Q: An arginine on one of the target's strands, near a short loop and a helix, marks this site on a Dabb family protein from a Chloroflexia bacterium. The binder is an antibody Fv.

The target sequence is: MVIHTVFFRYRSTATPDQIDEVQSAIAGLVERVPGVGRFQAGGNVSPEAGSHGHGYDWGFVMTFPDLAARDAYIAHPDYSAAAALVEPVVEAAMVFDIGA

The starting design is: VH: DVQLQESGPSLVKPSQTLSLTCSVTGDEVGKRNWSWIRKFPGNRLEYMGYVYVDGFTEYNPSLKSRISITRDTSKNQYYLDLNSVTTEDTATYYCANYGLSYWGQGTLVTVSA VL: DIVLTQSPATLSVTPGNSVSLSCRASQSVSSNLHWYQQKSHESPRLLIKYAKKLESGIPSRFSGSGSGTDFTLSINSVETEDFGMYFCQQSGGLPVTFGGGTKLEIK

Computed backbone of the complex, before any changes:
């Protein structure tokens, strides 16, 4: 199993409507792309967010049965379409994949 | 063209287990996330639970002690078991994908002595 | 649970007129609000995803608006095939919940 973890830091110019569109597009990938399992997303609720959050605003977790499923997700056309919506809205992203 | 079809008994006696099958064509049960939804008389819809591609299940807390959702990827089917039914479980039961964009036709299950 | 309150419960309309259906959430669901139509003896049909995104194959007379707690489904120039039940559904919190529905009927 692969736990795909991603954090976004939004551009200061990002509007609430653009942010909603990005978040909805990411959530929609769970339905559209085969092999995407559990999904959880939200803002950073840690009390340490100010000192250890590094400015990241929002994150999500996706699970995959294996690396092949995770790689197929990244190669999927719907992923590319979502990534195109992300680029003008997100200034930085961190990706951290955990093997289980 | 994903299609879902519910099958199972239309009548179940109180205290028994309600068991339904969803047969899927046009997609692979083992590669997607699937759900069960029911509609009570009076048009109230209730989410029952999901089964995920990694086999994890998530149930409505109101049902968690009575519900089991399982799948058989070799038959391309997934299942609902609802234990200890009462007349209040009388409803139309639907299978659907995770995003609730594809629904089966629904099957009316009546719980009656 | 997040409660979705739909109003009105019944809406009578003459074909050709336009209507708006309301869905109010008990707490913010952001844009995680979806709309369904269900006609007698049919399965629910997804109309709108994520408050505003029209599903493929749904006529453009349907549109959605809102964010947070207040959402609207609009039907411009209602046609006879549009009569039936309309449900909102949220995916912003667990468990997933549905509204009580609005019945759209001929006046």
């Amino acid at each position: 199993m692969v736990i795909h973890t991603v954090f976004f830091r939004y551009r200061s110019t990002a509007t609430p409507d653009q942010i909603d569109e990005v978040q909805s597009a990411i959530a929609g990938l769970v339905e559209r792309v085969p092999g995407v399992g559990r999904f959880q997303a939200g803002g950073n609720v840690s009390p340490e967010a100010g000192s250890h959050g590094h400015g990241y605003d929002w994150g999500f977790v996706m699970t995959f049965p294996d690396l092949a499923a995770r790689d197929a997700y990244i190669a999927h056309p719907d992923y590319s379409a979502a990534a195109a919506l992300v680029e003008p809205v997100v200034e930085a992203a961190m990706v951290f994949d955990i093997g289980a | 063209d994903v299609q879902l079809q519910e099958s199972g008994p239309s009548l179940v006696k109180p205290s028994q287990t309600l068991s339904l099958t969803c047969s899927v064509t046009g997609d692979e049960v083992g590669k997607r996330n699937w759900s069960w939804i029911r509609k009570f008389p009076g048009n109230r819809l209730e989410y029952m639970g999901y089964v995920y591609v990694d086999g994890f299940t998530e149930y409505n807390p109101s049902l968690k002690s009575r519900i089991s959702i399982t799948r058989d990827t070799s038959k391309n089917q997934y299942y609902l078991d609802l234990n200890s039914v009462t007349t209040e479980d009388t409803a139309t039961y639907y299978c659907a994908n995770y995003g609730l964009s594809y629904w089966g036709q629904g099957t009316l299950v009546t719980v009656s002595a | 649970d997040i409660v979705l309150t739909q109003s009105p419960a019944t809406l009578s309309v003459t074909p050709g007129n336009s209507v708006s259906l309301s869905c109010r959430a008990s707490q913010s669901v952001s844009s995680n609000l979806h709309w369904y139509q269900q006609k007698s003896h049919e399965s629910p049909r997804l109309l709108i995803k994520y408050a505003k995104k029209l599903e493929s194959g749904i006529p453009s007379r349907f549109s959605g608006s809102g964010s947070g707690t207040d959402f609207t489904l609009s039907i411009n120039s209602v046609e006879t095939e549009d009569f039936g039940m309309y449900f909102c559904q949220q995916s912003g919190g667990l468990p997933v919940t549905f509204g009580g529905g609005t019945k759209l009927e001929i006046k």

How do they meet?

A: The heavy chain covers that arginine, target R38, and the loop from V33 to V36, while the light chain touches the target helix at S24 and A27. Numbering is sequential along each chain. Every structure and binding verdict here comes from computation rather than experiment. Each variant is made from, and compared with, the best design so far, called the reference.

Q: Heavy D54 forms a salt bridge with target R38, and the backbone of heavy G99 hydrogen-bonds to target E31. Is the heavy D54->N, G99->S variant a stronger binder?

A: No, it's predicted to be much weaker, and no reliable bound arrangement emerges. Losing the charge or crowding the glycine's position could be responsible.

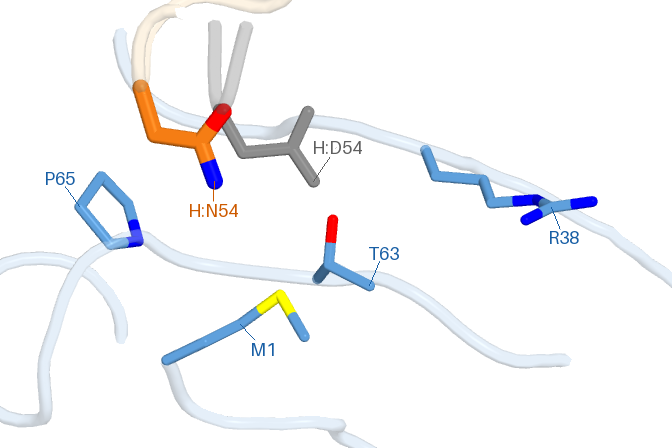
Heavy D54->N near target R38, T63 and P65, with the old side chain gray, the new one orange and target residues blue. Each close-up shows one of several predicted models, with close polar atoms joined by dashes; the discussion ignores those that don't recur across predictions.

Q: Heavy K31 makes a backbone-to-backbone hydrogen bond with target G35. Does heavy K31->Y push affinity up or down?

A: Down, in the prediction. The tyrosine keeps that bond and also rests against target P34, so the contacts don't explain the loss.

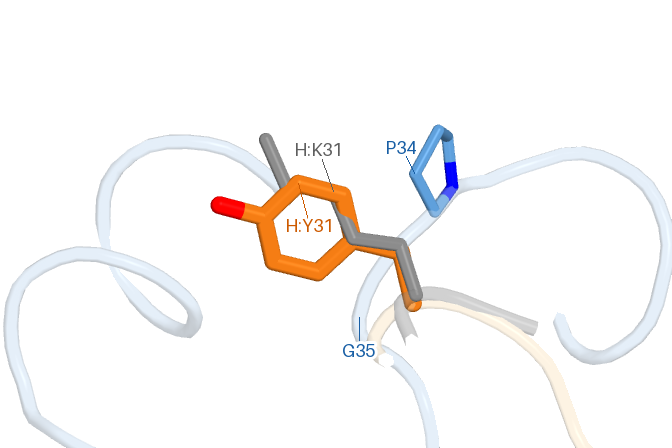
Heavy K31->Y beside target P34 and G35.

Q: Heavy R32 hydrogen-bonds to the backbone of target E31 and R32 and lies against P34; heavy Y102 has no steady contact. Does heavy R32->S with Y102->R improve binding?

A: No, a large regression is predicted, with no dependable placement on the target. Serine is probably too short to replace arginine's contacts, though the other mutation may contribute.

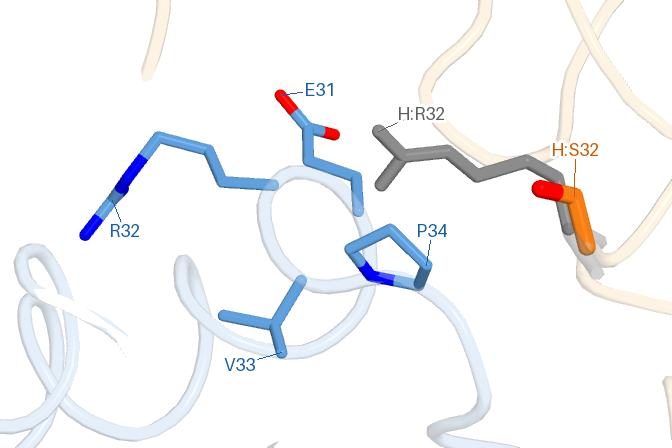
Heavy R32->S beside target E31, R32, V33 and P34.

Q: Heavy Y98 sits against target V30, and light Y50 against target S24 and A27. Does heavy Y98->I with light Y50->H enhance binding?

A: No, it reduces modelled binding. The isoleucine only grazes target E31 and the histidine makes no lasting contact, although heavy D54 now touches target M1. The smaller side chains seem to cover the helix less well.

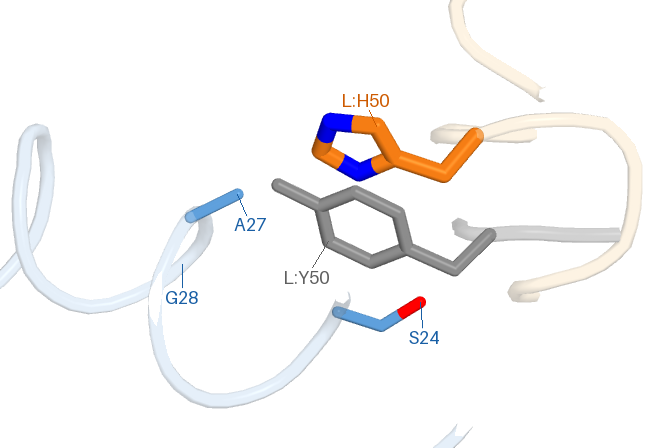
Light Y50->H beside target S24, A27 and G28.

Q: Light N32 has no consistent contact with the target. Is the light N32->F variant a stronger binder?

A: Yes, it's predicted to be stronger, and it becomes the reference. The phenylalanine lies on target Q23 and A27, suggesting that its ring buries helix surface that asparagine leaves open. Elsewhere, light K53 gains a salt bridge with target E21, while heavy D54 loses its own with target R38.

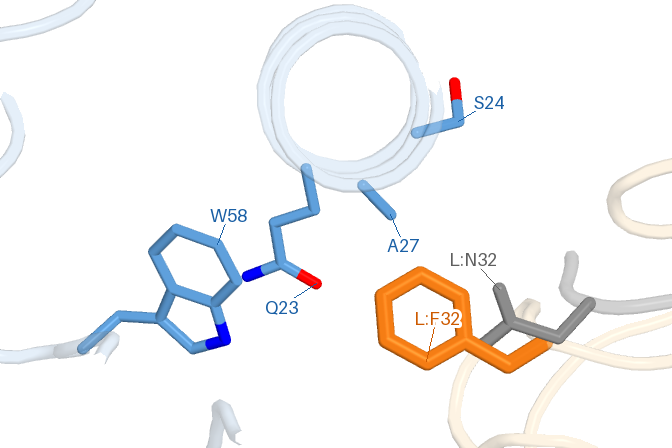
Light N32->F near target Q23, S24, A27 and W58.

Q: Heavy K31 has its backbone bond to target G35, and light L94 just brushes target Q40. Which way does heavy K31->S with light L94->N move affinity?

A: Neither direction, the prediction suggests, so the reference stays. Serine keeps the backbone bond, which needs no particular side chain, and asparagine hydrogen-bonds to target Q40. That new bond may merely replace one with water.

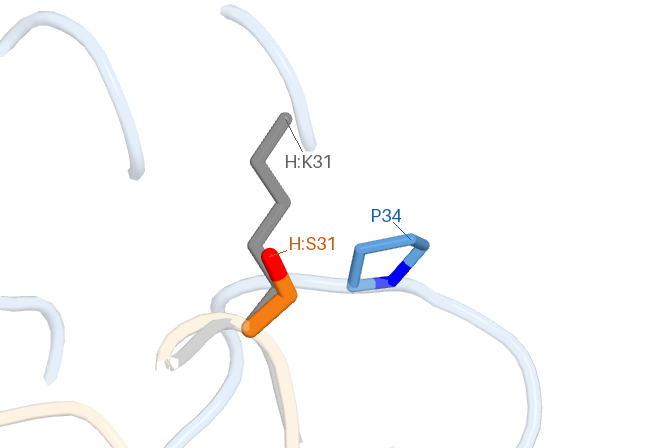
Heavy K31->S beside target P34.

Q: Heavy N33 hydrogen-bonds to the backbone of target V36 and G37 and nestles against G37; heavy D54 touches target P65. Does heavy N33->M with D54->M represent an improvement?

A: No, it's a severe predicted regression, without a trustworthy bound structure. Methionine cannot reproduce asparagine's hydrogen bonds, a plausible cause, but the two mutations aren't separated.

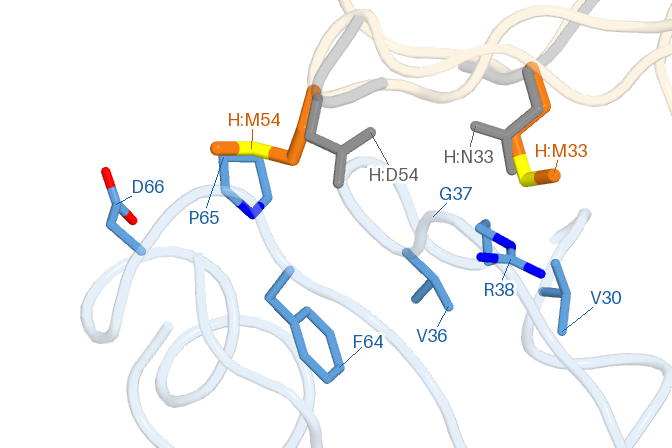
Heavy N33->M and D54->M, laid onto the earlier design's pose, near target V36, G37, R38 and P65.

Q: Heavy E58 skims target R38, and light Y50 lies on target S24 and A27. Does heavy E58->D with light Y50->F enhance binding?

A: Yes, it enhances computed binding, and both mutations join the reference. The aspartate still only skims target R38, while the phenylalanine covers target G28 as well as S24 and A27. Heavy F56 also picks up target M1, and heavy N97 hydrogen-bonds to target E31. Dropping the hydroxyl may let the ring settle closer to these small helix residues, though either mutation could supply the gain.

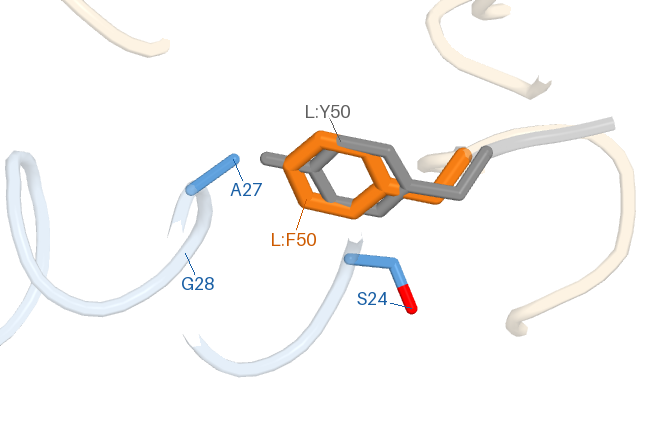
Light Y50->F beside target S24, A27 and G28.

Q: Heavy D58 lightly touches target R38, and heavy S101 has no stable contact. Is the heavy D58->F, S101->A variant a stronger binder?

A: No, it's expected to be far weaker. Neither new residue engages the target, and heavy N97 loses its bond to target E31. Removing a negative charge near the arginine may hurt, or the serine may help shape heavy CDR3.

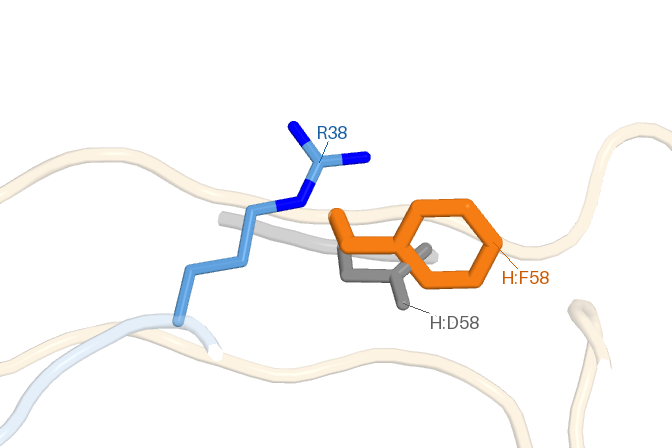
Heavy D58->F near target R38.

Q: Heavy N33 holds the backbone of target V36 and G37. Does heavy N33->S alone send affinity up or down?

A: Down, as modelled. Serine hardly reaches either residue. It is polar but shorter, so the position appears to need the reach and bonding geometry of asparagine's amide.

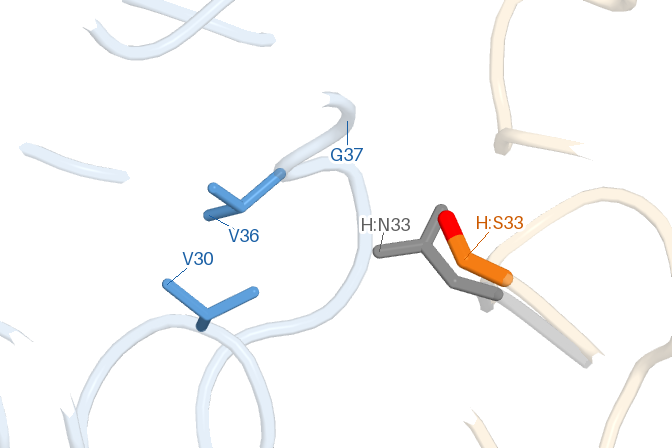
Heavy N33->S near target V30, V36 and G37.

Q: Heavy F56 rests on target M1 and R38, and heavy D58 grazes that same arginine. Is heavy F56->K with D58->H an improvement?

A: No, the prediction is a regression. Lysine scarcely meets target M1, histidine has no steady partner, and heavy D54 loses a hydrogen bond it makes to target T63 in the reference. Giving up a ring and an acid while adding positive charge probably suits the arginine poorly.

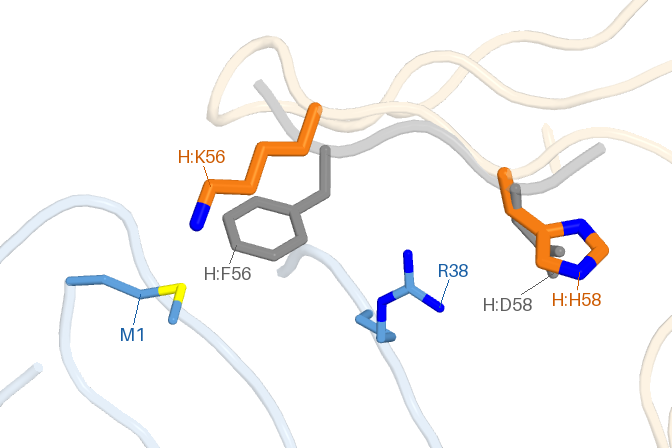
Heavy F56->K and D58->H near target M1 and R38.

Q: Heavy K31 still bonds through its backbone to target G35. Does heavy K31->L enhance binding?

A: No, predicted binding is essentially unaltered, and lysine stays. Leucine preserves the same bond. A backbone contact would account for tolerating both leucine and serine, though it leaves the tyrosine result unexplained.

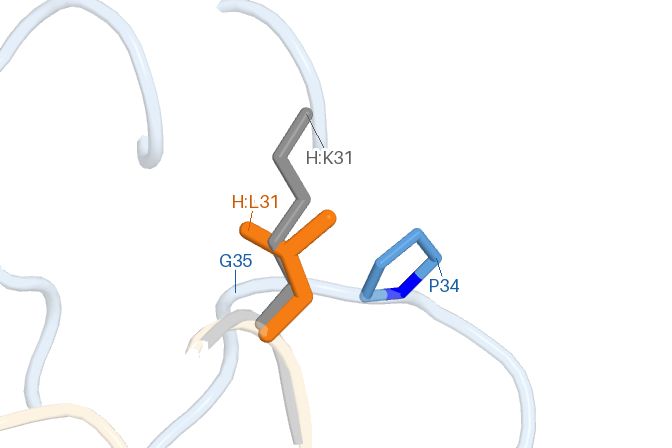
Heavy K31->L beside target P34 and G35.

Q: Heavy F56 contacts target M1 and R38, and light F32 covers target A27. Does heavy F56->R with light F32->K make a stronger binder?

A: No, a much weaker one is predicted, and its position on the target is uncertain. Both chains trade a ring for a positive charge, which could cost nonpolar packing and introduce repulsion near target R38.

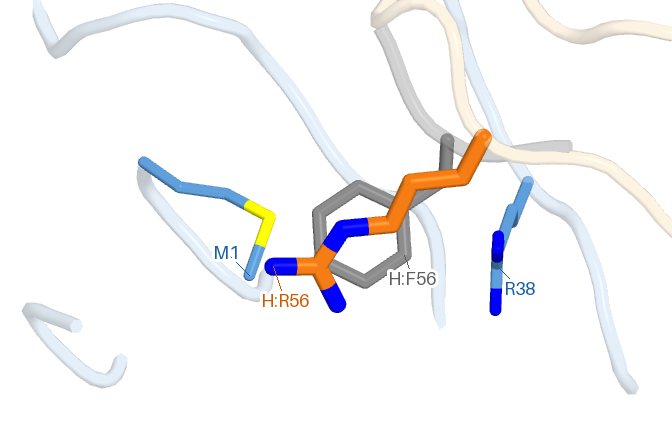
Heavy F56->R near target M1 and R38.

Q: Heavy D54 hydrogen-bonds to target T63 and touches P65, while heavy F56 lies on target M1 and R38. Where does heavy D54->S with F56->H take affinity?

A: Sharply down, by the prediction. Serine has no lasting contact, and histidine only brushes target M1. Shrinking both side chains likely loosens this loop's hold on the strands.

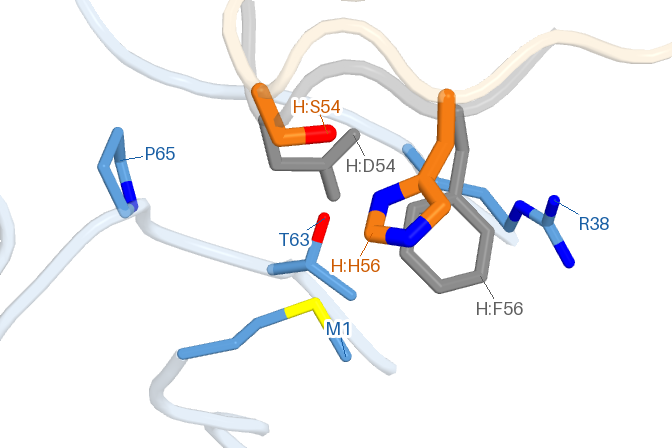
Heavy D54->S and F56->H near target M1, R38, T63 and P65.

Q: Heavy R32 bonds to the backbone of target E31 and R32 and leans on P34; light K49, in the framework, has no regular contact. Does heavy R32->V with light K49->T improve binding?

A: No, computed binding regresses greatly. Valine makes only a glancing contact with target P34, and threonine finds no steady partner. As with serine at heavy 32, a short side chain may fail to span the gap, though neither is tried alone.

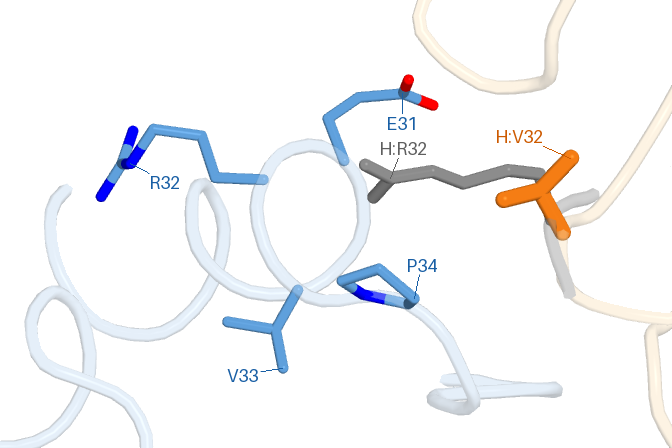
Heavy R32->V beside target E31, R32, V33 and P34.

Q: Heavy R32 has those same contacts in the reference, and light S30 has no persistent one. Does heavy R32->W with light S30->Y enhance binding?

A: Yes, predicted binding is enhanced, and this variant becomes the reference. Tryptophan spreads across target E31, R32, V33 and P34. Tyrosine lies against target G42 and W58 and hydrogen-bonds to the G43 backbone. Light S67 gains a hydrogen bond to target D20, while heavy D54 and N97 lose theirs to target T63 and E31. Broader aromatic packing plausibly outweighs the lost bonds, but neither mutation can be credited alone.

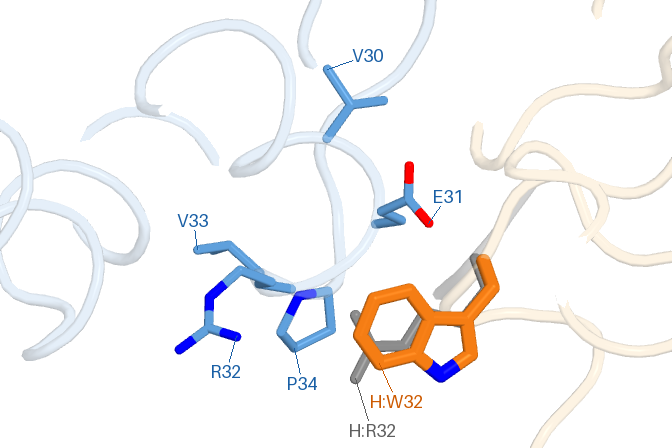
Heavy R32->W beside target V30, E31, R32, V33 and P34.

Q: Heavy Y52 covers target G37 and R38, and light K53 hydrogen-bonds to target S24. Is the heavy Y52->N, light K53->Y variant a stronger binder?

A: No, it's modelled as far weaker. Asparagine keeps contact with target G37 but loses R38, and the new tyrosine merely skims target E21 and S24. Losing the ring against the arginine, the lysine's bond, or both may explain it.

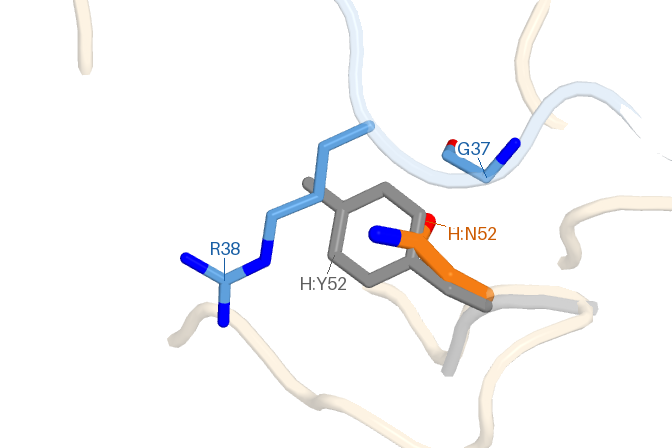
Heavy Y52->N beside target G37 and R38.

Q: Which design comes out best overall?

A: The one carrying heavy R32->W and E58->D with light S30->Y, N32->F and Y50->F. It is predicted to bind far better than the start, and its interface is modelled with confidence.

Its sequence is: VH: DVQLQESGPSLVKPSQTLSLTCSVTGDEVGKWNWSWIRKFPGNRLEYMGYVYVDGFTDYNPSLKSRISITRDTSKNQYYLDLNSVTTEDTATYYCANYGLSYWGQGTLVTVSA VL: DIVLTQSPATLSVTPGNSVSLSCRASQSVYSFLHWYQQKSHESPRLLIKFAKKLESGIPSRFSGSGSGTDFTLSINSVETEDFGMYFCQQSGGLPVTFGGGTKLEIK

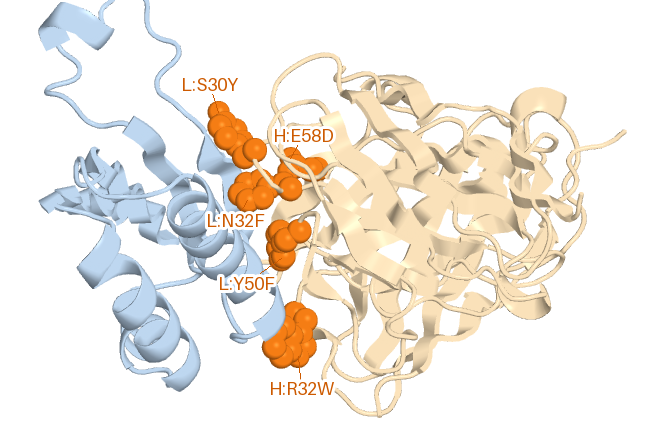
The whole final complex, with the target pale blue, the binder pale orange and side chains that differ from the start as orange spheres.

Q: What does this target want from a binder?

A: The predictions favor aromatic rings over its small residues and exposed backbone. On the helix, light F32 covers target Q23 and A27, light F50 covers target S24, A27 and G28, and heavy Y98 meets target V30. Heavy W32 spans target E31 to P34, and light Y30 reaches target G42 and W58. Among the gains, only light F32 is isolated by a single mutation.

They also favor well-placed polar groups, most clearly asparagine at heavy 33 for the backbone of target V36 and G37. Around target R38, the preference is for rings at heavy 52 and 56 and aspartates at heavy 54 and 58, the latter forming a salt bridge with it in the final model. In that model, light K49 also pairs with target E31, light K52 with target D17 and D20, and light K53 bonds to target S24.

Heavy 31 works mainly through its backbone and accepts lysine, serine or leucine, though tyrosine fares worse. The predictions, many from paired mutations, argue against short side chains at heavy 32 and 33, extra positive charge near target R38, and swapping the interface rings for smaller or charged residues.